# Side-chain changes in a nanobody modelled against nuclear receptor 2C2-associated protein

The starting design was a 121-residue nanobody (VHH) set against a surface formed mostly by loops of nuclear receptor 2C2-associated protein. All structures and effects on binding described here were computed, not measured. Residues are numbered sequentially along each chain, without an antibody numbering scheme.

Target sequence: MDNHCRVSSVLQRDVKQFGKQFLFDKNEDTCWNSDQGSSQWITIEFPQNVWVSQIHIQFQGGFSSKACILEGCQKDEEFVKIADFYPEDTNAHQRFTFSEQSVHKLKITFTNSTDLFGRIIVYHLDLHGHK

Starting nanobody: QVQLVESGGGLVQAGGSLRLSCAASGYTVDDLSTGWFRQAPGKEREGVAAMLSIGGYTLYADSVKGRFTISRDKGKNTVYLQMDSLKPEDTATYYCAAWDDLISPGRGGQWGQGTQVTVSS

Structure prediction before any mutation:
């Protein structure tokens, strides 16, 4: 997994309890918990270009997003839209497949949080594809 | 059983202030998250301010930051919303809600009946 993950926000900036590292640690008891706001996102920069075709994500129900935008770009280029996807508002592990893309960076934007303060909580994020 | 009773709504001119009260029974205001939500006619309910049980953190909608303050009085088991510099777009029915941190108030909170706030220009 790429070491250069960034997130839009963390609840009260408490990165030790709710930070981005918990997206990838495969621990069901830990999560990224965003702060409030109308726009939450995750970006991932890979050490080299990779081909990606599937997102695997697990939310906390009640803190998911009804609509998400996936964007990608090559090194030093602007993000271009790859797909929209529409998660169910549950704790289930969910998978979203899209046309395979070669990217240096990915961005997932959560455009319609199910939380009344706009928060997003994610227990697990994984990207599938090949080099 | 959890009960929440709001009071303090009314009609106020733009630039004015109101203080809403949410009297809680059936729980201690430290044990659950408590917050204020509002709904204008024809619009979806939105979060205004919350005091989370986890960490004691407060949340504020961007549209009210700097103008509204949530607080509590443990002795009265009451949560307040101080609303200053009111604008016509703050006009709505204001609801108090209590919820567990792992269950969003929109999915499974306990709600008061609401109090009307009307801000005239």
């Amino acid at each position: 997994m790429d070491n250069h993950c960034r997130v839009s926000s963390v609840l009260q900036r408490d990165v030790k309890q709710f930070g981005k590292q918990f997206l990838f640690d495969k621990n069901e008891d830990t999560c990224w918990n965003s702060d409030q706001g109308s726009s939450q996102w995750i970006t991932i920069e890979f050490p080299q270009n990779v081909w990606v075709s599937q997102i695997h994500i697990q939310f906390q129900g009640g803190f998911s997003s009804k609509a998400c935008i996936l964007e990608g770009c090559q090194k030093d280029e602007e993000f271009v839209k790859i797909a929209d996807f529409y998660p169910e508002d549950t704790n289930a592990h969910q998978r979203f497949t899209f046309s395979e893309q070669s990217v240096h960076k990915l961005k997932i934007t959560f455009t319609n949080s199910t939380d009344l303060f706009g928060r997003i909580i994610v227990y697990h994020l994984d990207l599938h594809g090949h080099k | 059983q959890v009960q929440l009773v709001e009071s303090g709504g009314g009609l106020v001119q733009a630039g004015g202030s109101l203080r809403l009260s949410c009297a809680a029974s059936g729980y201690t205001v430290d044990d659950l998250s408590t917050g204020w939500f509002r709904q204008a006619p024809g619009k979806e309910r939105e979060g205004v301010a919350a005091m989370l049980s986890i960490g004691g953190y407060t949340l504020y909608a961007d549209s009210v930051k700097g103008r509204f303050t949530i607080s509590r009085d443990k002795g009265k088991n009451t949560v307040y919303l101080q609303m200053d510099s009111l604008k016509p777009e703050d006009t709505a029915t204001y609801y108090c809600a209590a919820w567990d941190d792992l269950i969003s108030p929109g999915r499974g909170g306990q709600w008061g009946q609401g109090t009307q706030v009307t801000v005239s220009s």

CDR2 supplied much of the interface. Its Leu52 lay against target Leu11, Ile54 against Phe18, Ala50 against Phe117, and Leu59 against Gln36 and Phe117. Binder Tyr57 rested on target Leu11 and Gln12 and hydrogen-bonded to Asp14, while the backbones of Thr58 and Tyr60 bonded to Gln12 and Gln36, respectively.

From the framework, Phe37 met target Leu116 and Phe117, Trp111 met Leu116, and Gly47 formed a main-chain hydrogen bond with Leu116. In CDR3, Ser104 and Arg107 covered the target's Gly61–Phe63 stretch, and Arg107 also bonded to the backbone of Asp89. Each variant was compared with the best design up to that point, called the parent sequence.

## L102W

The CDR3 change L102W ranked better than the starting design. Leucine had only grazed target Gln60 and Gly61, whereas tryptophan packed against Cys31, Gln60 and Ile121 and made a backbone hydrogen bond to Gln60. The broad indole ring probably reached nonpolar surface that leucine had left uncovered. This variant became the parent sequence.

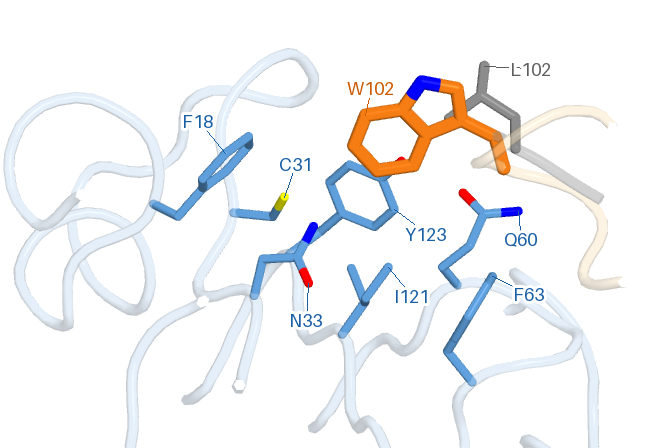
L102W near target Cys31, Gln60 and Ile121, with the old side chain in gray, the new one in orange and target residues in blue. The close-ups each come from a single predicted structure, whose polar contacts are dashed; the description keeps to bonds found in a majority of the models.

## A50F

Computed binding went down sharply with A50F in CDR2. Alanine had sat against target Phe117, but with phenylalanine the complex could not be modelled with confidence. In this parent sequence the larger ring may have been hard to accommodate, although no reliable contacts were available to show it. The change was set aside.

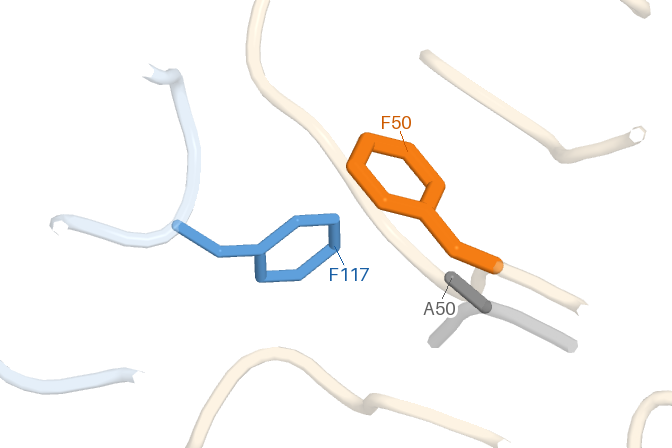
A50F beside target Phe117.

## L59T

L59T, also in CDR2, scored far below the parent sequence and was dropped. Leucine had spanned target Gln36 and Phe117, and the threonine variant had no dependable placement. Being shorter and more polar, threonine would plausibly cover the aromatic ring less well.

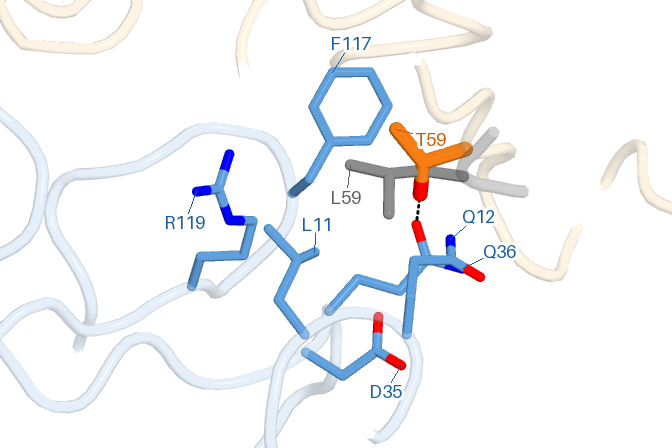
L59T among target Gln36, Phe117 and Arg119.

## D101I

Exchanging an acid for a hydrophobic residue in CDR3, D101I was expected to hurt binding. Asp101 had made only glancing contact with target Phe63, yet the variant's position on the target became uncertain. So marginal a contact did not explain the loss, and aspartate was retained.

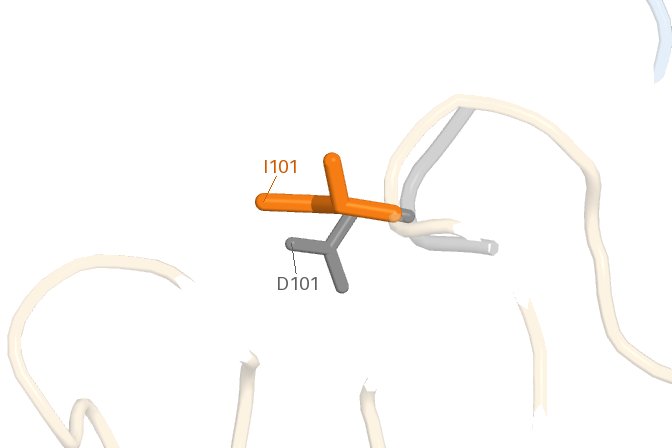
D101I, with no target residue close enough to be drawn.

## L52F

The CDR2 change L52F ranked worse and was not kept. Leucine had packed against target Leu11, while phenylalanine gave no trustworthy arrangement of the complex. A flat, rigid ring may have fitted this aliphatic contact poorly.

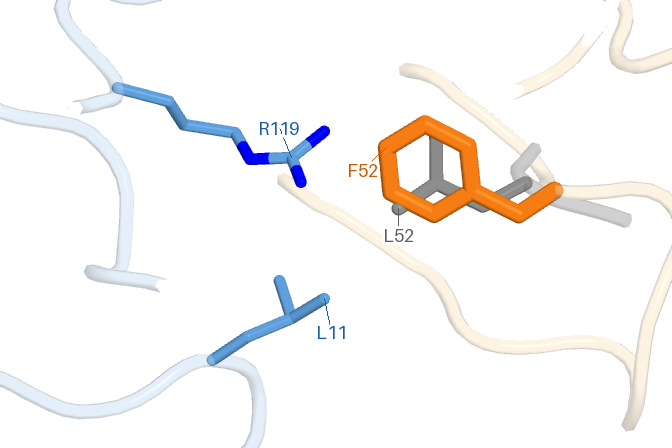
L52F near target Leu11 and Arg119.

## L52V

With the smaller valine at the same position, L52V, computed binding went down. No reliable model emerged to replace the contact with target Leu11. Valine is also aliphatic, but it is shorter and branches nearer the backbone, so it may have fallen short of its partner. Leucine stayed.

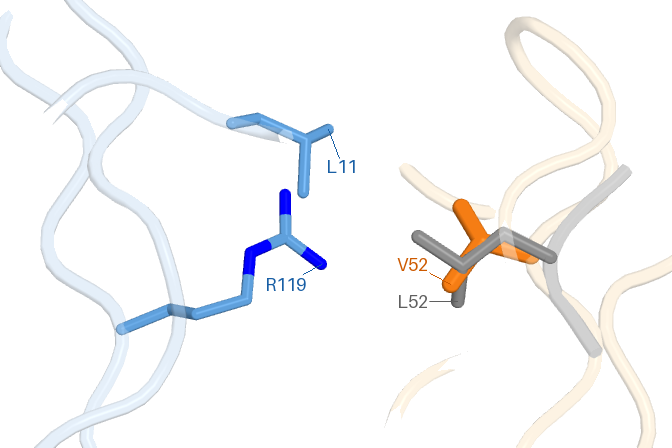
L52V near target Leu11 and Arg119.

## L52W

L52W scored below the parent sequence as well, again leaving the binding geometry unresolved. Since one smaller and two larger hydrophobic residues had all fared worse, the contact with target Leu11 seemed to depend on leucine's shape rather than on hydrophobicity alone. Leu52 was carried forward.

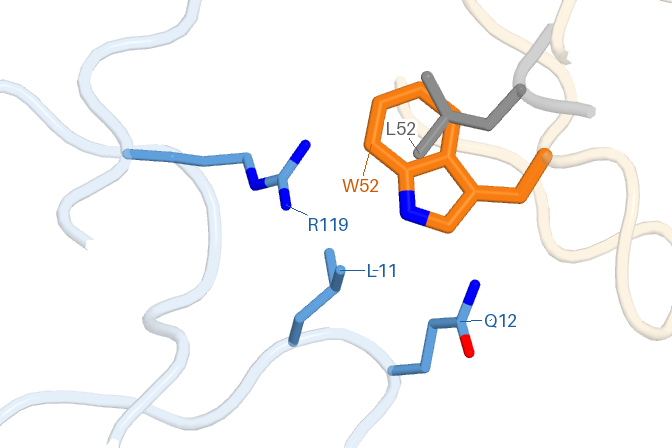
L52W near target Leu11, Gln12 and Arg119.

## G55K

Computed binding went up with G55K in CDR2. Glycine had made no persistent contact, but lysine formed a salt bridge with target Asp14 and a hydrogen bond to Gln17. Binder Tyr57 also gained packing against Asp14. A long, flexible side chain ending in a positive charge appeared well suited to this acidic, polar patch, and the variant became the parent sequence.

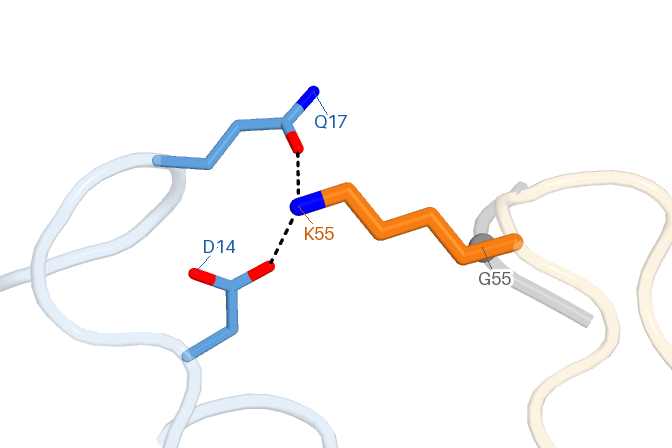
G55K beside target Asp14 and Gln17.

## D31E/A50F

The pair D31E/A50F, in CDR1 and CDR2, ranked better and was adopted. Binder position 31 had no lasting target contact with either acid, while Phe50 packed against target Phe117, as alanine had. Elsewhere, binder Ala61 gained contact with Phe117 and Pro105 with Phe63. Binder Phe37 lost Phe117, Arg107 lost its packing on Gly61, and the main-chain bond between Gly47 and target Leu116 disappeared.

These shifts suggested that the nanobody had settled slightly differently around Phe117. A50F alone had scored far below an earlier parent sequence, but both Glu31 and Lys55 were now present. Either might have helped accommodate the ring, and the gain could not be assigned to one member of the pair.

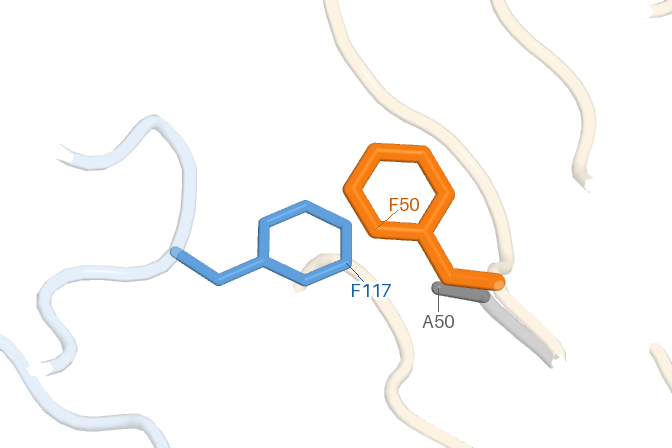
A50F, from the D31E/A50F variant, beside target Phe117.

## L59T/W102K

Changing CDR2 and CDR3 together, L59T/W102K ranked far worse and was discarded. Leu59 had contacted target Gln36 and Phe117, and Trp102 had contacted Cys31, Gln60 and Ile121. With both replaced by polar residues, no convincing complex was obtained. L59T had already been very unfavorable by itself, so the separate effect of Lys102 remained unknown.

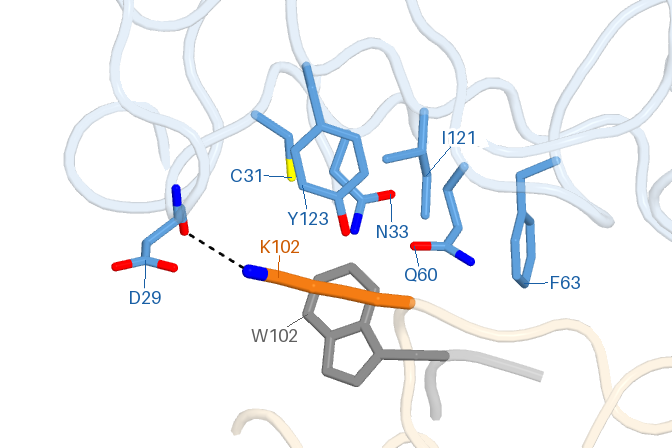
W102K, from the L59T/W102K variant, near target Cys31, Gln60 and Ile121.

## K55R/S104I

K55R/S104I was expected to hurt binding severely. In the parent sequence, Lys55 engaged target Asp14 and Gln17, while Ser104 lay against Gly62 and Phe63 and hydrogen-bonded to the Gly62 backbone. The variant could not be placed reliably. Arginine keeps the charge but has a bulkier tip, and isoleucine adds volume while removing a hydroxyl, so either could have been responsible. Neither was kept.

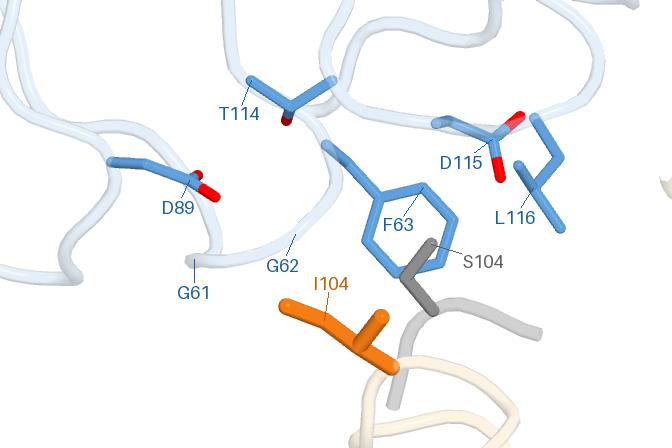
S104I, from the K55R/S104I variant, near target Gly61, Gly62 and Phe63.

## T58G/D101G

Computed binding went down steeply with T58G/D101G, and the parent sequence stood. Thr58 had bonded through its backbone to target Gln12, and Asp101 had only brushed Phe63. The variant yielded no well-defined complex. Glycine can still make backbone bonds, so added flexibility in CDR2 or CDR3 was a possible cause, though the two changes were not separated.

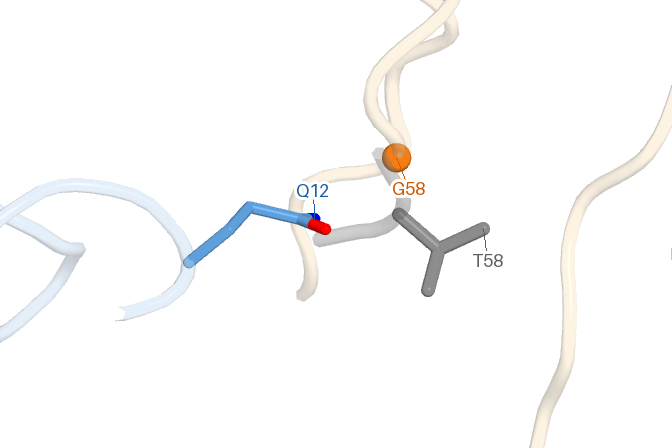
T58G, from the T58G/D101G variant, beside target Gln12.

## I103V

The conservative CDR3 change I103V ranked about level with the parent sequence. Both side chains merely skimmed target Phe63, so the missing carbon probably mattered little to the interface. Isoleucine remained in place.

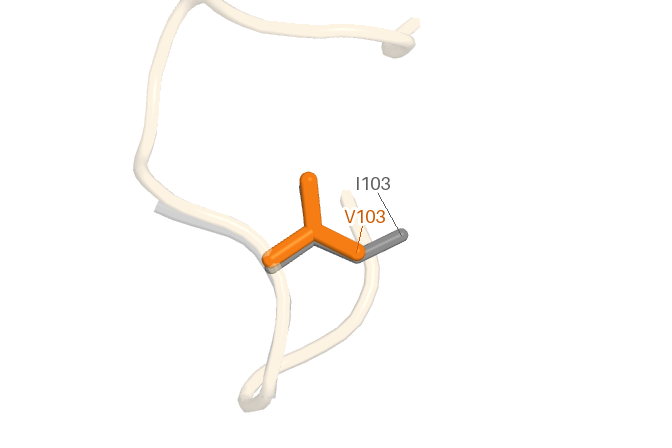
I103V, with no target residue near enough to appear.

## S33A

S33A in CDR1 scored above the parent sequence and replaced it. Neither serine nor alanine held a steady contact with the target, so the contacts offered no explanation. An indirect effect on the nanobody's own packing or loop shape was possible.

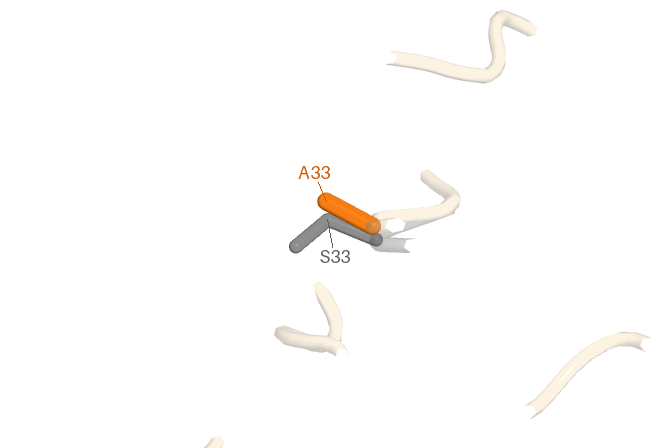
S33A, with no target residue within drawing range.

## Y57T

The CDR2 change Y57T ranked far worse. Tyrosine had packed against target Leu11, Gln12 and Asp14 and hydrogen-bonded to Asp14. Threonine still touched Leu11 and Gln12 and made its own hydrogen bond to Gln12, but no longer reached Asp14. The bonds from binder Lys55 to Gln17 and from the Thr58 backbone to Gln12 were also lost. The tyrosine ring therefore seemed to support its neighbors as well as making its own contacts, and it was retained.

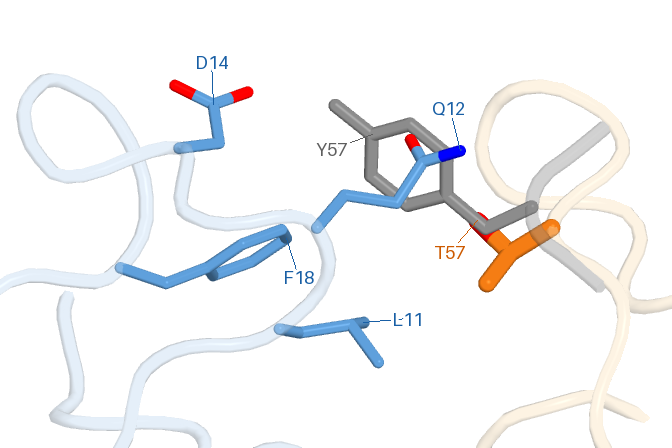
Y57T near target Leu11, Gln12 and Asp14.

## The resulting design

The best design overall carried D31E/S33A/A50F/G55K/L102W. It ranked far better than the starting design, and its interface was predicted with confidence. In this model, binder Leu59 also reached target Arg119, and Arg107 formed a salt bridge with Asp89.

Final nanobody: QVQLVESGGGLVQAGGSLRLSCAASGYTVDELATGWFRQAPGKEREGVAFMLSIKGYTLYADSVKGRFTISRDKGKNTVYLQMDSLKPEDTATYYCAAWDDWISPGRGGQWGQGTQVTVSS

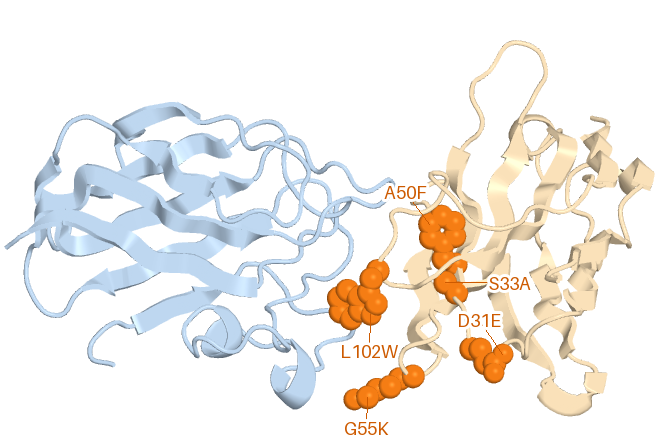
The whole final complex, with the target in pale blue, the nanobody in pale orange and side chains that differ from the start as orange spheres.

## What the predictions favored on this target

Along the target's Leu11–Phe18 segment, the predictions favored a closely fitted CDR2: leucine at 52 against Leu11, tyrosine at 57 reaching Asp14, and lysine at 55 pairing with Asp14 and Gln17. Around target Phe117 they favored nonpolar cover from Leu59, with Phe50 accepted only in the company of Glu31 and Lys55. In CDR3 they favored a large aromatic residue at 102 against target Cys31, Gln60 and Ile121. Alanine was preferred to serine at binder position 33, without a direct contact.

The models argued against resizing Leu52, shortening Tyr57 or Leu59 to threonine, and replacing Asp101 with isoleucine. Arg55 with Ile104, and glycines at 58 and 101, were disfavored as pairs. Overall, predicted binding benefited from side chains that reached unused target surface while the existing CDR2 packing and its backbone bonds to Gln12 and Gln36 stayed intact.